# Side-chain changes in a minibinder against a DUF4429 protein

The target is a DUF4429 domain-containing protein from Corynebacterium.

Target sequence: MTDPQNATQNETVTFNTNLTLAEIENRLSGLENFDVKEKSEGELVVNVGNALKYRFLGVYLTQDFQAPITIDASDNGDGTVTVELHRRGQAGTVISTSKNDQFFATSFQELQTALSG

Starting binder: SIILMKKKLKKFVQKEIKIMTAERKALAAKVRANPGDKDKKYDVYFLDDLIKELYEVEAALTYLLN

Structure prediction before any mutation:
């Protein structure tokens, strides 16, 4: 957990789903600051979350906002889609606290539940 | 005063927009040089979102100062 590669270990969660890219987009469309960044036949990249609150308020003043996450969904061509959840906010050199890690872990779990079908 | 505080906050937001725009430009150049670097590409997308939100705050402060 603490080697150089582990400095980014909590930045990504990956799972498979039977949802289509269109169904994934629809389920994400109600989230705070939903914004489609890339959309093609085989890939969907979406941002959700409040970048401003996270950057300037952090998680200690309030957690009443969507964590800033990039969702990268890739159609595997076999009826499944691989979904990657990417934690955003200049996290590469930030020393994580348990409260910050819990904030993203809660959001990742909510998204994985929402996108698992 | 509240008016002075709003003016100071507006100036702070304008400064942050300038800094973030310059950082976005530099990062976008790195992505153009290496388009396969997904982490840097997603960081450009994050900066785009942050800059957009900062402009929205600036606009709100301008409205409140009138």
């Amino acid at each position: 957990m603490t080697d150089p590669q582990n400095a980014t270990q909590n930045e990504t969660v990956t799972f498979n789903t039977n949802l289509t890219l269109a169904e994934i987009e629809n389920r994400l469309s109600g989230l705070e600051n939903f914004d489609v960044k890339e959309k093609s036949e085989g890939e969907l990249v979406v941002n959700v979350g409040n970048a401003l609150k996270y950057r300037f308020l952090g998680v200690y003043l309030t957690q009443d906002f969507q964590a800033p996450i990039t969702i990268d969904a890739s159609d595997n061509g076999d009826g499944t889609v691989t979904v990657e959840l990417h934690r955003r906010g200049q996290a590469g050199t930030v020393i994580s606290t348990s409260k910050n890690d819990q904030f993203f872990a809660t959001s990742f779990q909510e998204l994985q539940t929402a996108l698992s079908g | 005063s509240i008016i002075l505080m709003k003016k100071k906050l507006k100036k702070f937001v304008q400064k942050e927009i300038k800094i973030m725009t310059a950082e976005r430009k530099a990062l976008a150049a790195k992505v153009r040089a290496n388009p396969g670097d997904k982490d840097k590409k997603y960081d450009v997308y994050f900066l785009d979102d942050l800059i957009k939100e900062l402009y929205e705050v600036e606009a709100a402060l301008t409205y409140l100062l009138n």

Nothing here is measured in the laboratory: all structures and outcomes are computational predictions.

## Step 1: F46S+D48L

On the binder's second helix, F46 nestles against the target's A51 and loop residues P68, R88 and G89, while D48 only grazes target K37. How do serine and leucine compare with the starting design, the first baseline?

Result: The variant ranks lower, and its position on the target is uncertain. Losing the well-surrounded ring is the likelier cause, although the two changes are not separated.

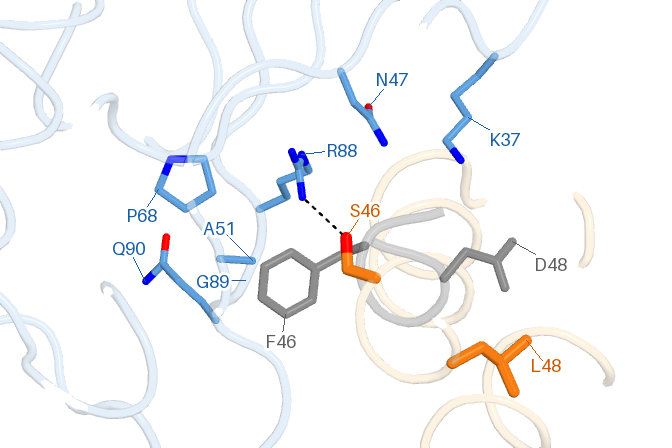
F46S+D48L near target K37, A51, P68 and R88, with old side chains gray, new ones orange and target residues blue. Each close-up shows one of several predicted models, with close polar atoms joined by dashes; the description keeps to bonds found in a majority of the models.

## Step 2: E53L

Binder E53 rests against target L52 and hydrogen-bonds to its backbone and to target N33. What happens with leucine here?

Result: E53L ranks lower, with no reliable placement on the target. Leucine's side chain cannot form hydrogen bonds, which may account for the drop.

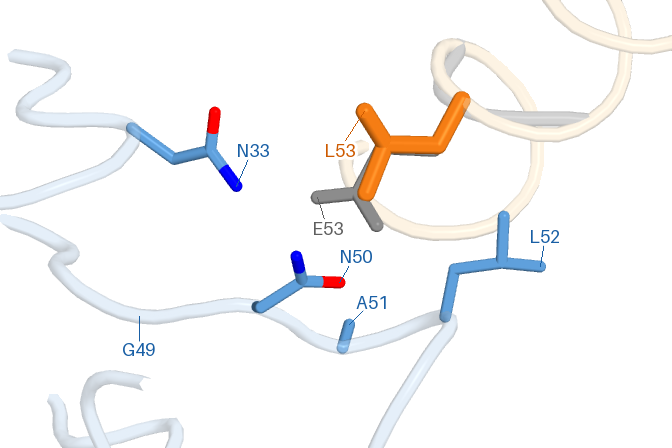
E53L beside target N33 and L52.

## Step 3: Y45E

Binder Y45 lies across the target's strand residues K37 and E38, hydrogen-bonding to the latter. How does glutamate fare in its place?

Result: It ranks below the baseline, and the modelled complex is uncertain. The change probably costs a broad packing surface while bringing a negative charge close to target E38.

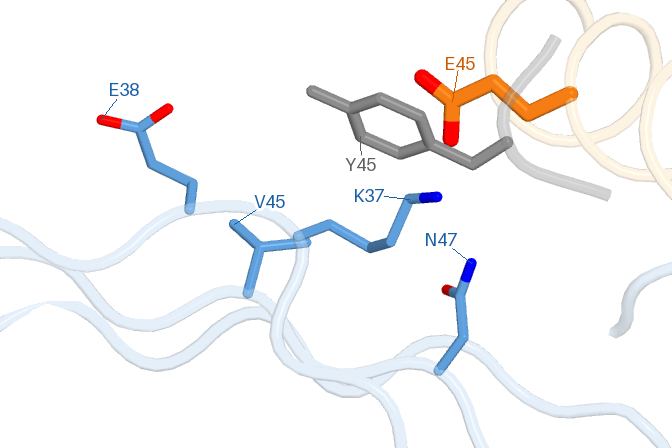
Y45E with target K37, E38, V45 and N47.

## Step 4: D43T

Binder D43 forms a salt bridge with R88 in a target loop. What does threonine do to the ranking?

Result: The design ranks lower and has no dependable pose. Threonine branches close to the backbone, so it may be poorly shaped for polar contacts with this loop.

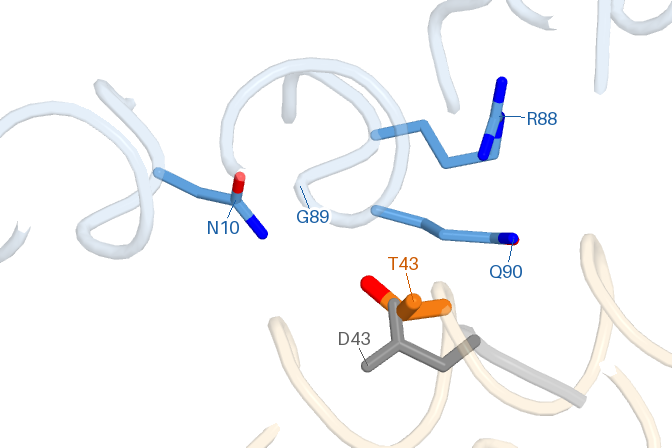
D43T next to target R88, G89 and Q90.

## Step 5: D39E+D43Y

Both binder aspartates engage target R88, D39 through a backbone hydrogen bond and D43 through its salt bridge. What follows when they become glutamate and tyrosine?

Result: The pair ranks lower, leaving no trustworthy contacts to inspect. Tyrosine could crowd the target loop, but either change may be responsible.

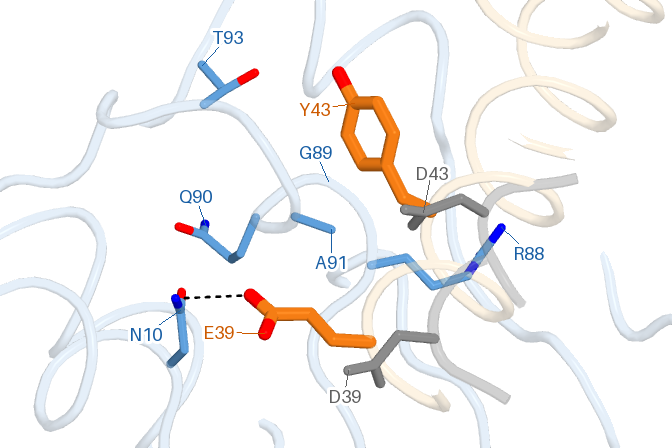
D39E+D43Y near target N10, R88, G89 and A91.

## Step 6: F46D

The ring of binder F46 sits among target A51, P68, R88 and G89. How does an aspartate near that arginine compare?

Result: F46D ranks lower, and its docking is unresolved. Burying a charge means stripping away its water, and any attraction to target R88 probably cannot repay both that cost and the lost packing.

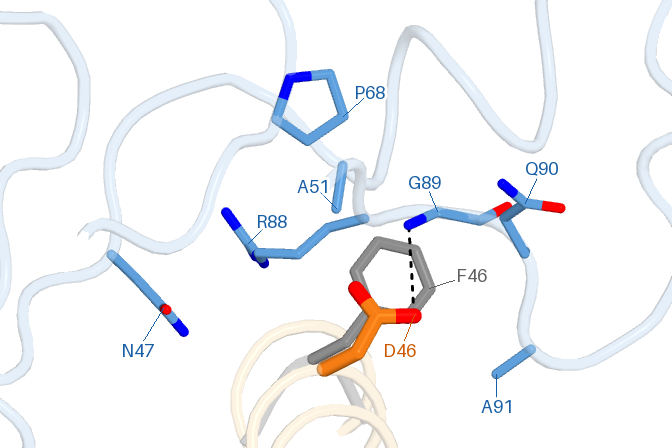
F46D among target A51, P68, R88 and G89.

## Step 7: Y42A+D49E

Binder Y42 covers target T70, D72, H86 and R88, with a hydrogen bond to D72. Binder D49 pairs with target K37 and hydrogen-bonds to N47, but lies near the like-charged D35. Where do alanine and glutamate put the design?

Result: It ranks lower, without a well-defined complex. Removing the tyrosine ring is a plausible cause, though D49E may contribute.

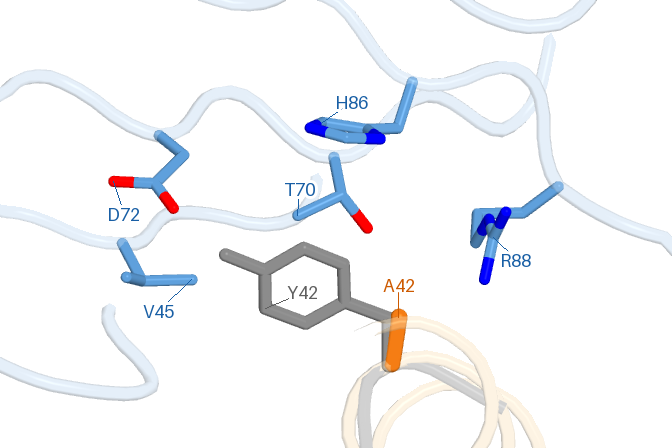
Y42A near target T70, D72, H86 and R88, with the variant laid onto the earlier design's pose.

## Step 8: L50P

From within the second helix, binder L50 touches A51, L52 and R55 on a target helix. What is the effect of proline?

Result: Proline ranks lower, so the starting design remains the baseline. No reliable pose emerges. Lacking a backbone amide hydrogen, proline likely disturbs the helix as well as removing leucine's nonpolar contacts.

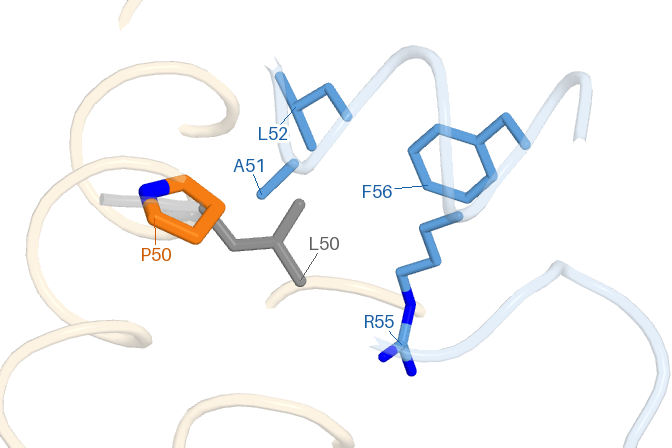
L50P facing target A51, L52, R55 and F56.

## Step 9: E16Q+Y45W

E16, on the binder's first helix, leans on target F56. Binder Y45 contacts target K37 and E38, with a hydrogen bond to E38. How do glutamine and tryptophan fare together?

Result: The design ranks higher, and both changes enter the baseline. Q16 still touches F56, while W45 gives up the hydrogen bond but extends its packing to target V45.

Nearby, binder D39 switches its hydrogen bond from target R88 to H86. Binder D43 trades its salt bridge for hydrogen bonds to the backbone of target G89 and A91, and binder Y42 loses its packing against target D72 but keeps the hydrogen bond. The larger ring may cover the target's strands more fully, although neither change is tested alone.

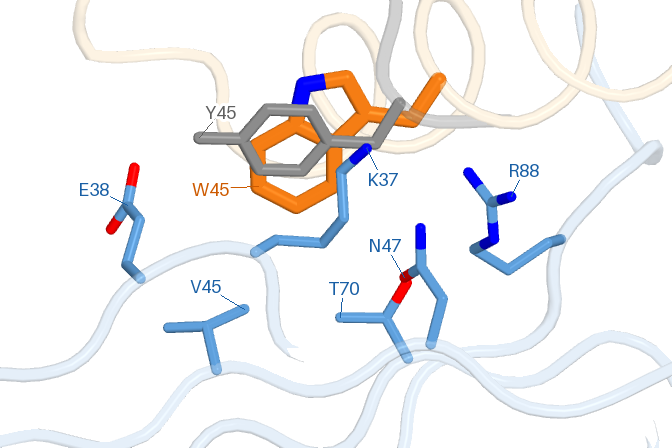
Y45W against target K37, E38 and V45.

## Step 10: Y42F+F46D

Binder Y42 touches target T70, H86 and R88 and hydrogen-bonds to D72. Binder F46 now meets target Y54 as well as A51, P68, R88 and G89. What comes of phenylalanine at 42 and aspartate at 46?

Result: This combination ranks lower than the new baseline. F42 reaches target V45 but loses D72 and R88. D46 forms a salt bridge with target R88 and a hydrogen bond to the G89 backbone, while binder D43 loses its bonds to that loop. The new polar contacts, even with gains elsewhere, apparently fail to offset what is removed.

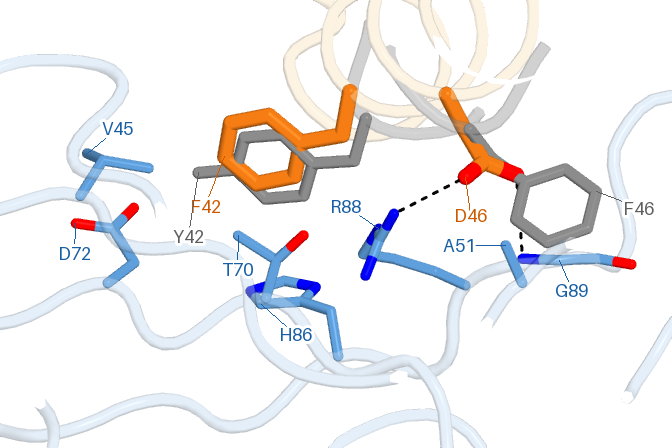
Y42F+F46D with target V45, D72, R88 and G89.

## Step 11: Y42D

Binder Y42 lays its ring against target T70, H86 and R88 and offers its hydroxyl to D72. How does aspartate rank here?

Result: It ranks far lower, and the binder cannot be placed with confidence. Aspartate probably leaves this surface uncovered and may also repel target D72.

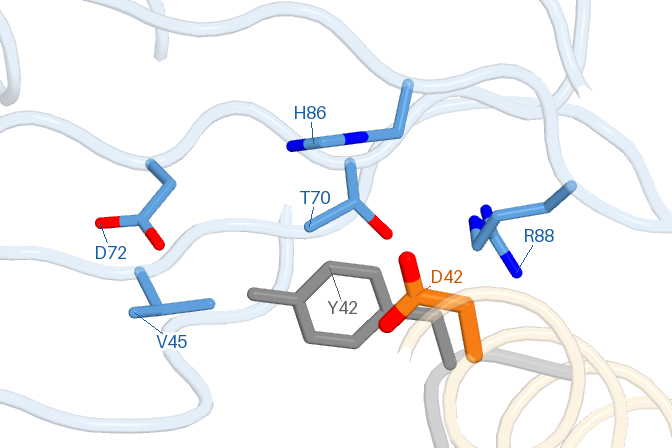
Y42D beside target T70, D72, H86 and R88.

## Step 12: D43N

In the baseline, binder D43 touches target A91 and hydrogen-bonds to the backbone of G89 and A91. What happens when the acid becomes an amide?

Result: D43N ranks higher and is carried forward. N43 still touches A91 and now bonds to the backbone of target G89 and Q90. A like-charge approach between binder D39 and target E11 also disappears. Asparagine keeps aspartate's shape but can both donate and accept hydrogen bonds, which plausibly suits an exposed loop backbone.

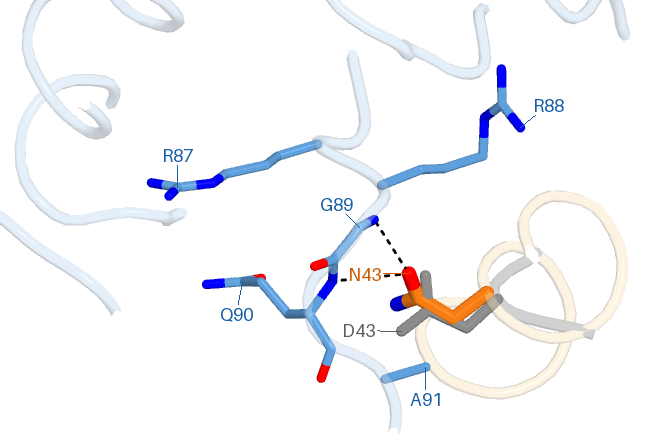
D43N alongside target G89, Q90 and A91.

## Step 13: M20S+D39S

Binder M20 just brushes target R55, and binder D39 hydrogen-bonds to target H86. What does serine at both positions do?

Result: The pair ranks higher and becomes the baseline. S20 remains marginal to the interface, while S39 touches and hydrogen-bonds to target N10. Target R55 gains a salt bridge with binder E23 and contact with binder F46. Removing methionine may give R55 room to settle, but the credit cannot be divided between the changes.

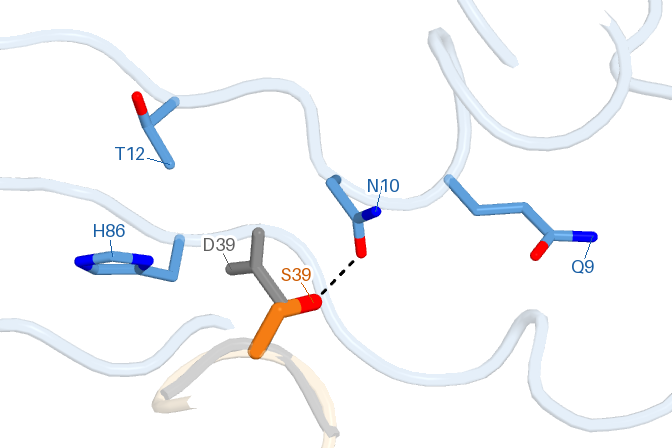
D39S near target N10, T12 and H86.

## Step 14: E23L+F46N

Binder E23 pairs with target R55, and binder F46 is surrounded by target A51, Y54, R55, P68, R88 and G89. How do leucine and asparagine compare?

Result: The variant falls far lower in the ranking, with no credible pose. Leucine cannot keep the salt bridge and asparagine cannot fill the ring's space, and either loss could matter.

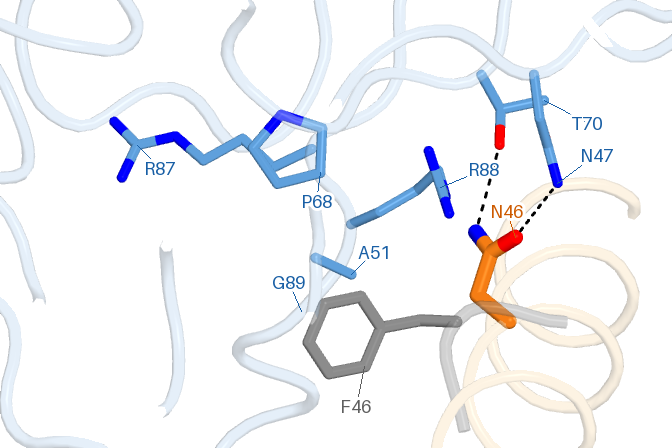
F46N with target A51, P68, R88 and G89.

## Step 15: S20D+F46G

Binder S20 lies at the edge of contact with target R55, while binder F46 spans the gap between the target's helix and loops. What follows from aspartate at 20 and glycine at 46?

Result: The design ranks far lower. D20 gains a salt bridge with R55 as binder E23 loses its own, and G46 hardly reaches target A51 and R88. Binder Y42 shifts its packing from target R88 to D72, and binder L50 parts from target F56. The vacated space and glycine's weak helix preference are likely causes.

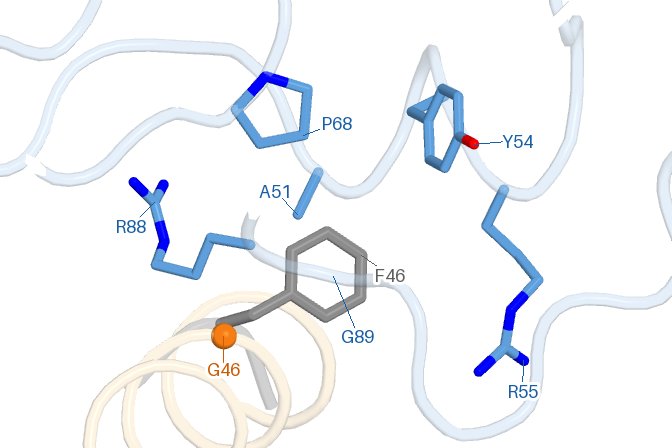
F46G amid target A51, Y54, R55, P68 and R88.

## Step 16: E23F+F46L

Both binder residues contact target R55, E23 by charge pairing and F46 with a ring that also reaches target Y54. Where does the design land with phenylalanine at 23 and leucine at 46?

Result: It lands far lower than the baseline. F23 finds no lasting partner, and L46 retains target A51, P68, R88 and G89 but misses Y54 and R55. Binder Q16 gains a hydrogen bond to R55, while binder L50 loses target F56. Leucine may be too small, though the lost salt bridge clouds that reading.

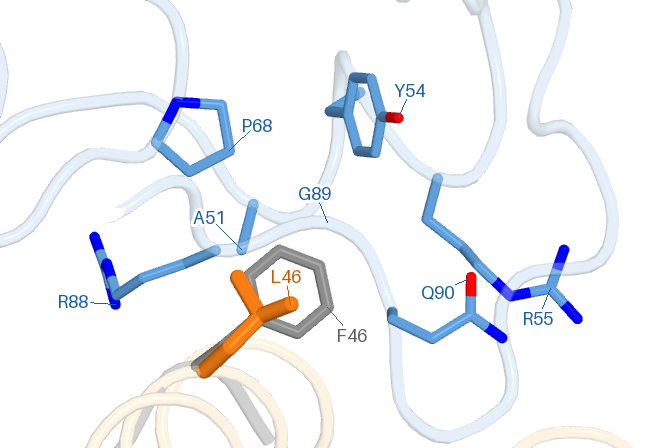
F46L near target A51, Y54, R55, P68 and R88.

## Step 17: F46N

Binder F46 touches target A51, Y54 and R55 in the helix and P68, R88 and G89 in the loops. What does asparagine do with binder E23 left in place?

Result: On its own, F46N ranks far lower. N46 hydrogen-bonds to target N47 and T70 and touches R88, but the pose shifts. The binder's first helix rearranges its contacts with target R55 and F56, and binder K38 loses its salt bridge to target E84. This isolated change suggests that the ring seats the binder in a way these hydrogen bonds cannot.

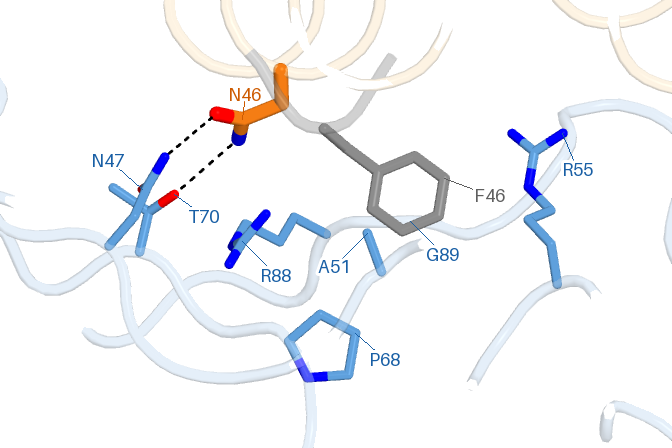
F46N with target N47, T70 and R88.

## Step 18: K41A+E53F

Binder K41 makes a salt bridge with target E38, and binder E53 now simply rests on target L52. How do alanine and phenylalanine fare?

Result: Together they rank lower, and the baseline stands. A41 has no stable contact, and F53 touches only L52. Binder S20 and S39 gain hydrogen bonds, but binder Y42 loses target R88, and binder F46 loses target Y54 and P68. The missing salt bridge and looser aromatic packing may outweigh the gains.

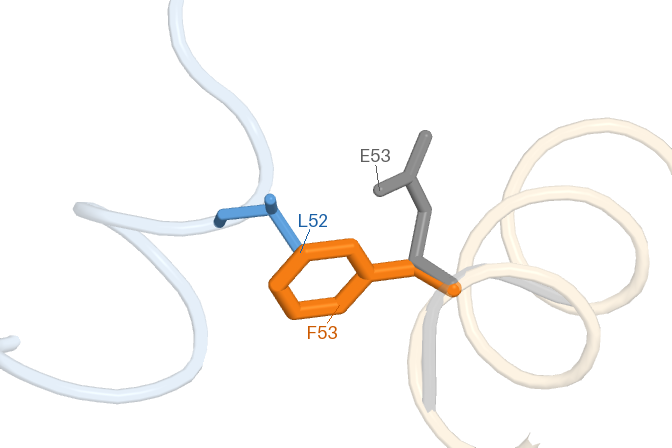
E53F beside target L52, with the old binder laid onto the new pose.

## What the predictions favor

The best design is the baseline from step 13, carrying E16Q+M20S+D39S+D43N+Y45W. It ranks far higher than the start, and its interface is predicted with confidence.

Final binder: SIILMKKKLKKFVQKQIKISTAERKALAAKVRANPGDKSKKYNVWFLDDLIKELYEVEAALTYLLN

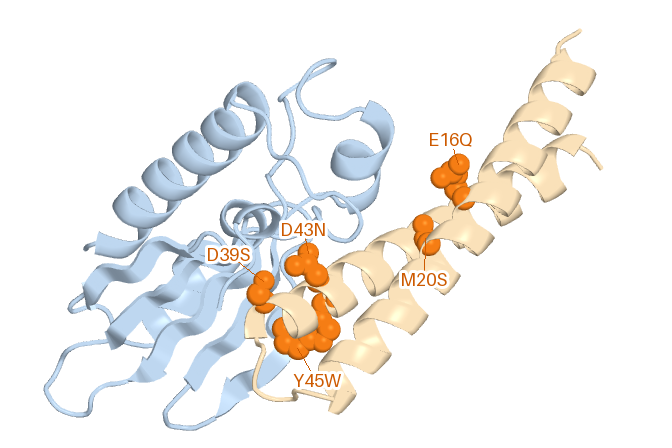
The whole final complex, with the target pale blue, the binder pale orange and side chains that differ from the start as orange spheres.

The predictions favor an aromatic core on the binder's second helix. F46 fits between the target's helix and loops, and every variant replacing it ranks lower, even those with new polar contacts. Binder Y42 combines ring packing with a hydrogen bond to target D72. Position 45 appears to suit a broad ring over target K37 and V45, although tryptophan is tested only alongside E16Q.

Beside this core, the favored side chains are neutral and polar: asparagine at 43 for the backbone of target G89 and, less certainly, serine at 39 for target N10. Binder F12, L50 and L54 cover the nonpolar patch around target L52 and F56. Salt bridges join binder E23 to target R55, binder K38 to target D72 and E84, binder K41 to target E38, and binder D49 to target R88, though no step isolates their value.

The predictions disfavor small or acidic replacements for the core rings, proline at 50 and threonine at 43. Nonpolar replacements at 23, 41 and 53 also appear only in lower-ranking designs, mostly alongside other changes. For predicted binding, the clearest thing to avoid is trading a well-fitted ring for an extra hydrogen bond or salt bridge.